Q: The target is a GNAT family acetyltransferase from Actinopolyspora.

Target sequence: MSVEIRKAERGEEQRLTWIQRQAWSPETSPAPPRPSGESIFDGHVEAGNVLVADASGLAVGFSKLVPLTTSSPRLAGTGDHVQQLHGLSVLPDHRGRGIARMMLAAVRAESLRRGATRVTLRVLGTNQRAMRLYRAAGYEVEGRLRGEFRIGDRFVDEVLMALELSS

Starting nanobody, numbered sequentially: EVQLVESGGGLVQAGGSLRLSCAASGFTVSSNVMYWYRQAPGKEREWVAAIPIGGSTEYADSVKGRFTISRDNSKNTVYLQMNSLKPEDTAVYYCNVYVALRGVGVRAYWGQGTQVTVSS

In silico complex, binder last:
Amino acid sequence: MSVEIRKAERGEEQRLTWIQRQAWSPETSPAPPRPSGESIFDGHVEAGNVLVADASGLAVGFSKLVPLTTSSPRLAGTGDHVQQLHGLSVLPDHRGRGIARMMLAAVRAESLRRGATRVTLRVLGTNQRAMRLYRAAGYEVEGRLRGEFRIGDRFVDEVLMALELSS
Amino acid sequence: EVQLVESGGGLVQAGGSLRLSCAASGFTVSSNVMYWYRQAPGKEREWVAAIPIGGSTEYADSVKGRFTISRDNSKNTVYLQMNSLKPEDTAVYYCNVYVALRGVGVRAYWGQGTQVTVSS
């Protein structure tokens, strides 16, 4: 079985939301699981900013790769070199097969195609598995927001990581 | 025509060492994250080590402190130095890369694997 990374297509919204819900845990997100009827395309995030892991015609994982200037339009001209990686979800039954690593390779390749020199992300300080995954892909920690989220009775850090791209 | 060819596997007693090599062609190892995976009989393939384009090498918890991934860019080759081998390290070891084609069309490439057998 081969896996390919492609851009999402319109009409995939329900499948991608379902994937996110299956992959969700308190270790991966400070927010509650996305409701099952809600689109992963947050009104401003188009299918072209979503990368999908496709296993023989079926989406099994995805990640959002969003230009900084889409999230913050006032930064046009000064933030054009930055892409933001908003999550990375892989179905539990497809983990351990290198799919997340394939998606990170595609994130890098697409960011270079967009002319970016940086890809940024945020990860919970309690999510050591994800931080190891990102470090292996070349991301380095740039900052830590101590106690950024209250999850239950605990304060959880938010870790800021970035990938520098060489042109 | 991406190719990955592993070598250096064999039979070794527990506590011993082996060095695996992965000769690459059709792409440049210095421009890609390179990975080692292994697959024990009856088990799923699992990640072992990664060497990024820049930054620090990374390892699975089960091998950390015993295995070292490295590369020689002049030979377009990646290595896995395996020390203090245990019977549970017995597996076929695979070299792996994810290379982007046609925009975001990333493909996984795997070598044929090299068998490592650790006897007790």

A: Every structure and binding outcome here is predicted, not measured.

Q: Is G54D/Y98M tolerated without loss of affinity?

A: No, predicted affinity drops sharply, and no reliable pose emerges. In the parent, the starting design, CDR3's Y98 lies against target G98, R101 and M102 and hydrogen-bonds to the G98 backbone. CDR2's G54 only grazes target G138. Losing the aromatic ring may be costly, but the edits' effects cannot be separated.

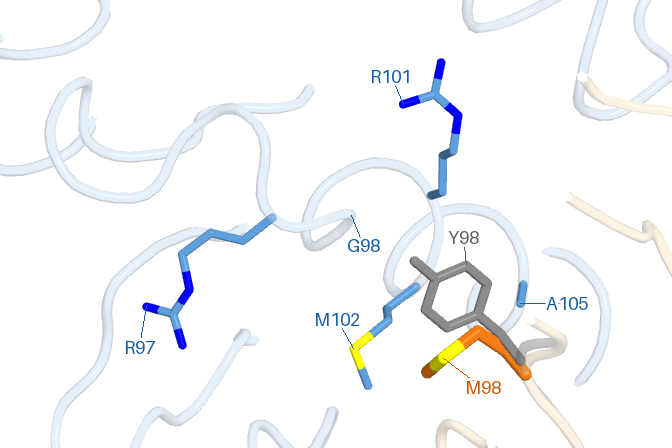
Y98M, overlaid on the parent's pose near target G98, R101 and M102, with the old side chain gray, the new one orange and target residues blue. The close-ups each come from a single predicted structure, whose polar contacts are dashed; some don't hold up in repeat predictions, and the text doesn't count them.

Q: How does Y35L/A50D compare with the parent in affinity?

A: It falls far short in the prediction, with no convincing complex. The parent's Y35, in CDR1, rests on target R101, and its A50, in CDR2, meets target A136. Leucine removes a ring suited to lying along arginine, while aspartate puts charge into a nonpolar contact. Either could be responsible.

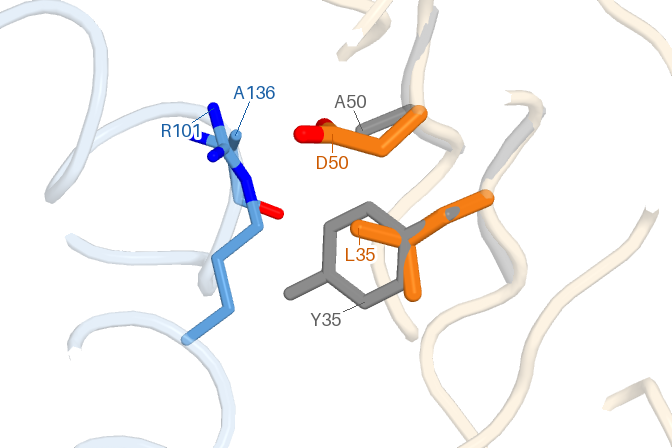
Y35L/A50D, overlaid on the parent's pose beside target R101 and A136.

Q: Pick the word for A108N's binding: stronger or weaker?

A: Weaker, by a wide predicted margin. CDR3's A108 touches target M102, whereas the variant has no dependable pose. Asparagine may suit that greasy neighbor poorly, though one small contact hardly explains so large a loss.

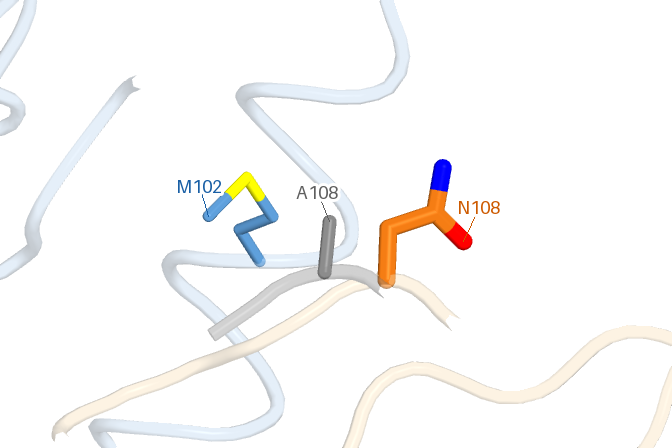
A108N beside target M102.

Q: Should I expect P52M to leave binding intact, or change it?

A: Expect a large change for the worse. CDR2's P52 only brushes target R135, A136 and G138, yet methionine leaves the placement uncertain. There may be too little room for a long side chain.

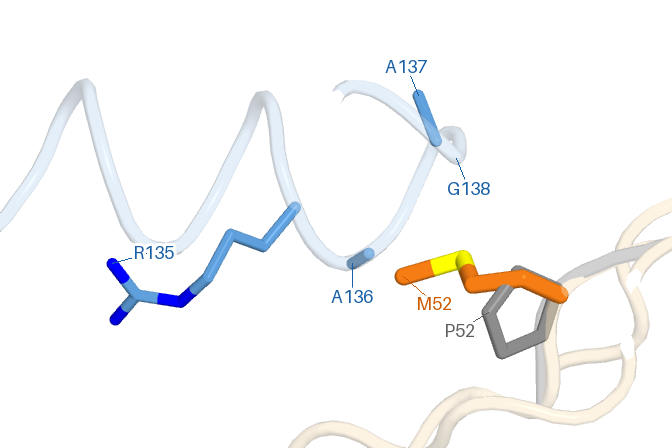
P52M, overlaid on the parent's pose near target R135 through G138.

Q: Does affinity survive Y35R/G103N?

A: No, modelled affinity falls steeply, and no pose is trustworthy. Arginine replaces the binder ring resting on target R101 and could repel that residue. CDR3's G103 has no consistent target contact, but it might matter for loop shape, so the blame is unresolved.

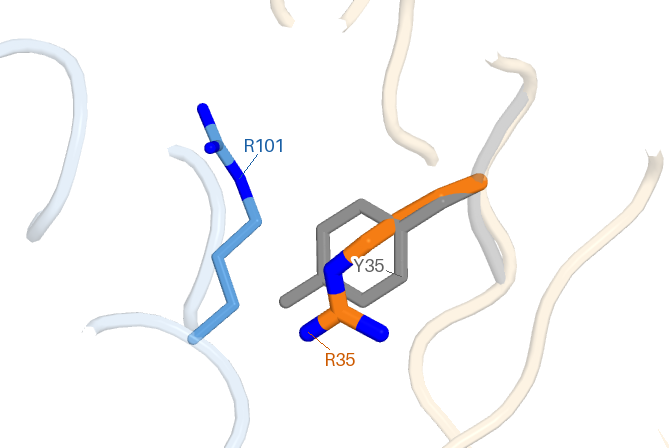
Y35R, overlaid on the parent's pose beside target R101.

Q: How does E58Y measure up to the parent?

A: Its predicted binding is far weaker, with no reliable pose. CDR2's E58 lies against target R135 and A136 and forms a salt bridge with R135. Tyrosine cannot supply that charge pairing, which probably accounts for the loss.

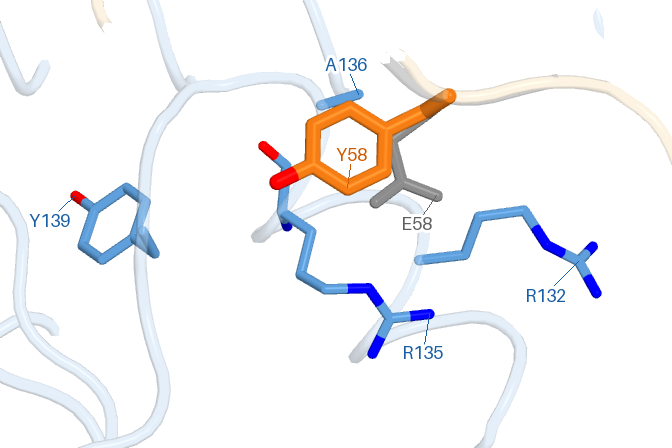
E58Y, overlaid on the parent's pose near target R132, R135 and A136.

Q: Is binding stronger or weaker with I53Q?

A: Stronger in the prediction, so this variant becomes the parent. Isoleucine and glutamine at this CDR2 position both lean on target R108. A polar amide may suit the charged neighbor better, although no new hydrogen bond appears.

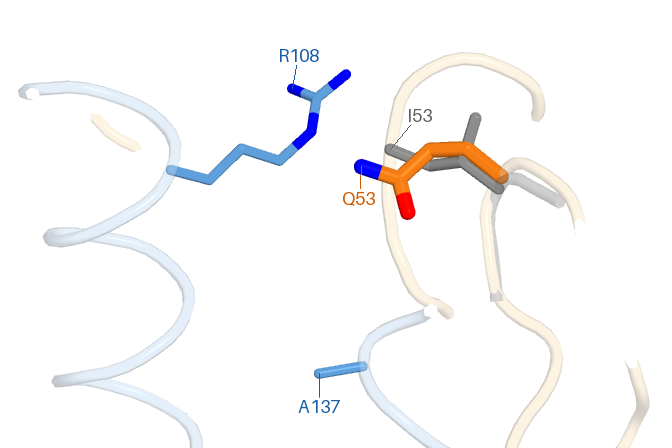
I53Q near target R108 and A137.

Q: Should I expect P52S to change binding?

A: No, expect it to stay about the same, and the parent keeps proline. Its P52 now sits against target G138, while serine lightly touches target R135 through G138. The binder's E58 also gains contact with target R132. Set beside methionine, this suggests that compactness matters more than the proline ring.

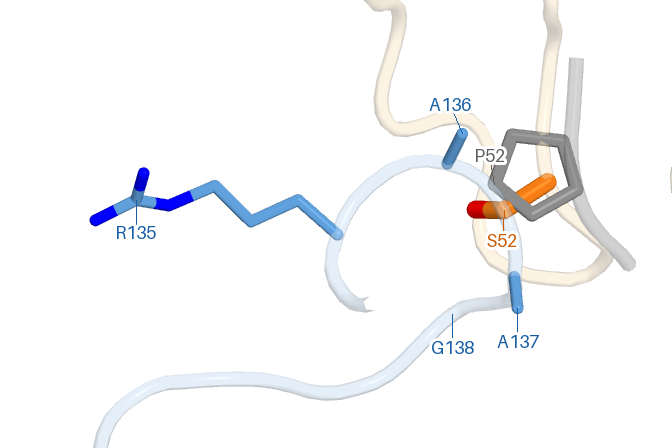
P52S near target R135 through G138.

Q: Is V106P tolerated?

A: No, computed affinity falls heavily and the pose becomes unreliable. CDR3's V106 covers target M102, A105 and A106, a nonpolar patch on a helix. Proline loses valine's branched shape and constrains the backbone, which could pull the loop off that patch.

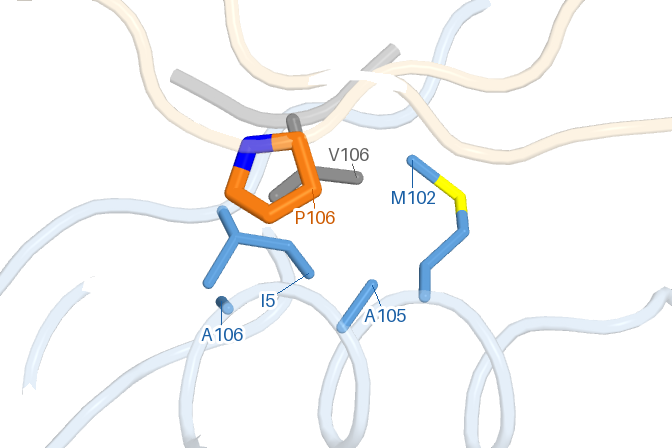
V106P, overlaid on the parent's pose near target M102, A105 and A106.

Q: How does S56P/Y98D compare with the parent?

A: It is predicted to bind far more weakly, with no credible pose. CDR2's S56 only skims target R135, while the binder's Y98 covers target G98, R101 and M102. Trading that ring for a short, charged group is a plausible cause, but proline could also distort CDR2.

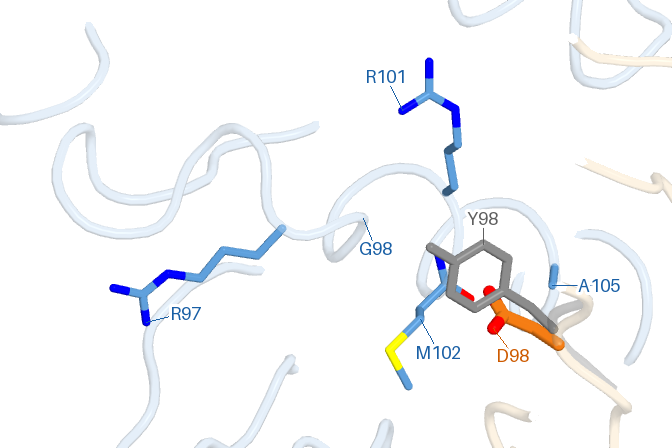
Y98D, overlaid on the parent's pose near target G98, R101 and M102.

Q: Stronger or weaker with Y98F?

A: Neither; predicted binding is about equal, and tyrosine stays. Phenylalanine keeps the same contacts with target G98, R101 and M102. The ring therefore seems to do the work, and the hydroxyl looks dispensable.

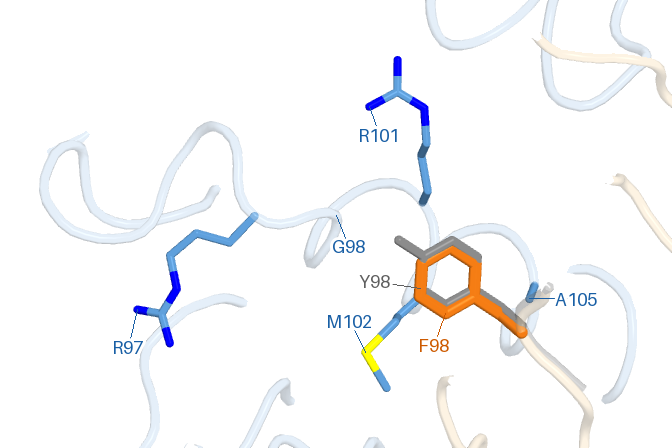
Y98F near target G98, R101 and M102.

Q: Would V33I leave binding intact, or change it?

A: Change it, for the worse, according to the prediction. Both side chains at this CDR1 position meet target A137. The contacts show no clear cause, though the extra carbon may crowd a snug fit.

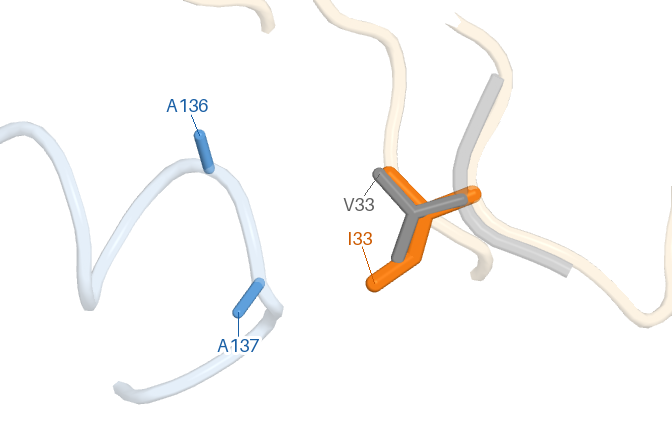
V33I near target A136 and A137.

Q: Is Y98H tolerated without loss of affinity?

A: No, predicted affinity declines. Histidine still lies against target R101 and M102 but loses target G98. It adds a hydrogen bond to the target's M102 backbone, and the binder's V106 picks up target I5. Those gains apparently cannot make up for a smaller, more polar ring.

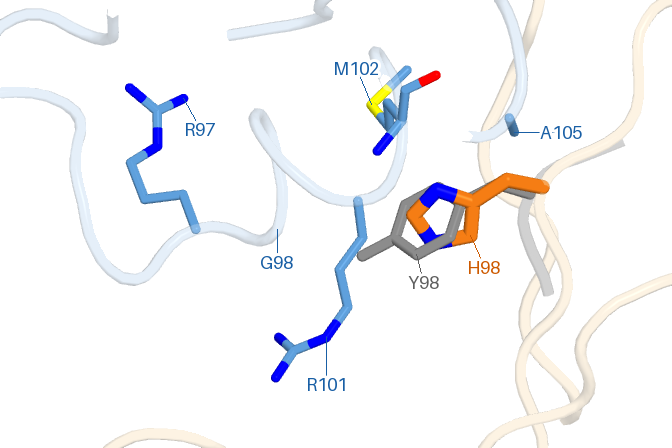
Y98H near target G98, R101 and M102.

Q: Where does G105L stand against the parent?

A: It outperforms the parent in predicted affinity and takes its place. CDR3's G105 grazes target I5, and leucine makes only faint contact with target E4 and I5. That explains little, although replacing glycine might steady the loop.

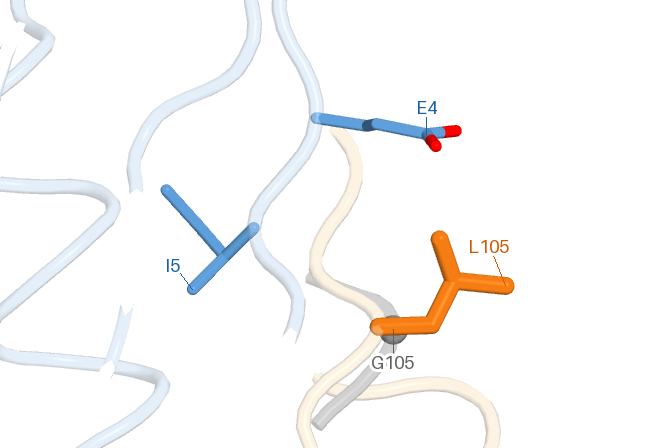
G105L near target E4 and I5.

Q: Pick the word for G54R/A108E: stronger or weaker?

A: Stronger, as modelled, and both edits carry forward. The binder's G54 only brushes target G138, while arginine also reaches lightly toward target E164 and S166. At binder position 108, a faint contact with target M102 gives way to one with target R97. Each new charge lies near an opposite one, which may help, but no salt bridge appears and neither edit can be credited alone.

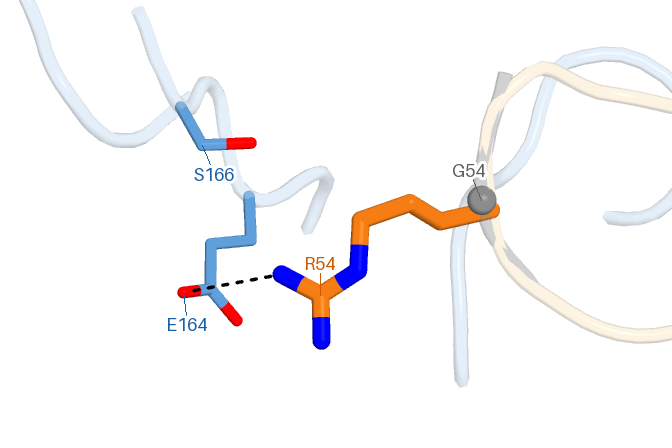
G54R near target E164 and S166.

Q: Should I expect E58D to preserve binding, or change it?

A: Expect it to become much weaker, so glutamate stays. The binder's E58 loses its salt bridge and packing with target R135, and aspartate only grazes target R132 and A136. The charge is unchanged, so the shorter reach is the likely problem.

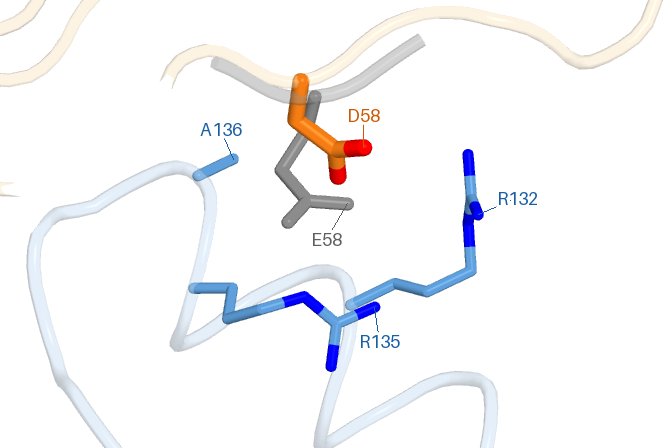
E58D near target R132, R135 and A136.

Q: Which design comes out best overall?

A: The one carrying I53Q/G54R/G105L/A108E. It is predicted to bind far better than the start, with a confidently modelled interface.

Final sequence: EVQLVESGGGLVQAGGSLRLSCAASGFTVSSNVMYWYRQAPGKEREWVAAIPQRGSTEYADSVKGRFTISRDNSKNTVYLQMNSLKPEDTAVYYCNVYVALRGVLVREYWGQGTQVTVSS

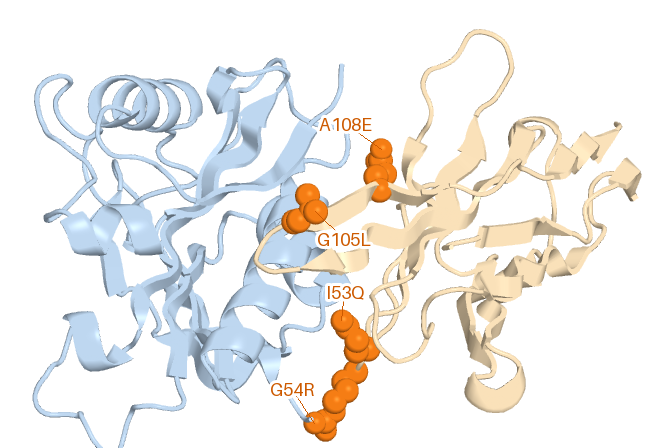
The whole final complex, with the target pale blue, the binder pale orange and side chains that differ from the start as orange spheres.

Q: What does this target want from a binder?

A: The predictions favor aromatic and nonpolar cover over the target helix carrying R101, M102, A105 and A106. Binder position 98 does best with tyrosine or phenylalanine, and valine suits 106. The binder's Y35 and framework W47 rest on target R101, though Y35 is only ever replaced alongside another edit. In the final model, framework Y37 also hydrogen-bonds to that arginine, and the binder's V104 nestles against target I5, R6, L51 and E110.

Around target A136 through G138, the predictions favor compact binder residues: valine at 33, proline or serine at 52, and probably alanine at 50. The nearby arginines take acidic partners, with binder E58 bridging to target R135 and framework D61 to target R132. Position 58 appears to need glutamate's length as well as its charge.

The predicted gains come from the binder's glutamine at 53, leucine at 105, and arginine at 54 together with glutamate at 108, all with modest contacts. In the binder, the predictions argue against extra bulk at 33 or 52, tyrosine or aspartate at 58, histidine at 98, proline at 106 and asparagine at 108.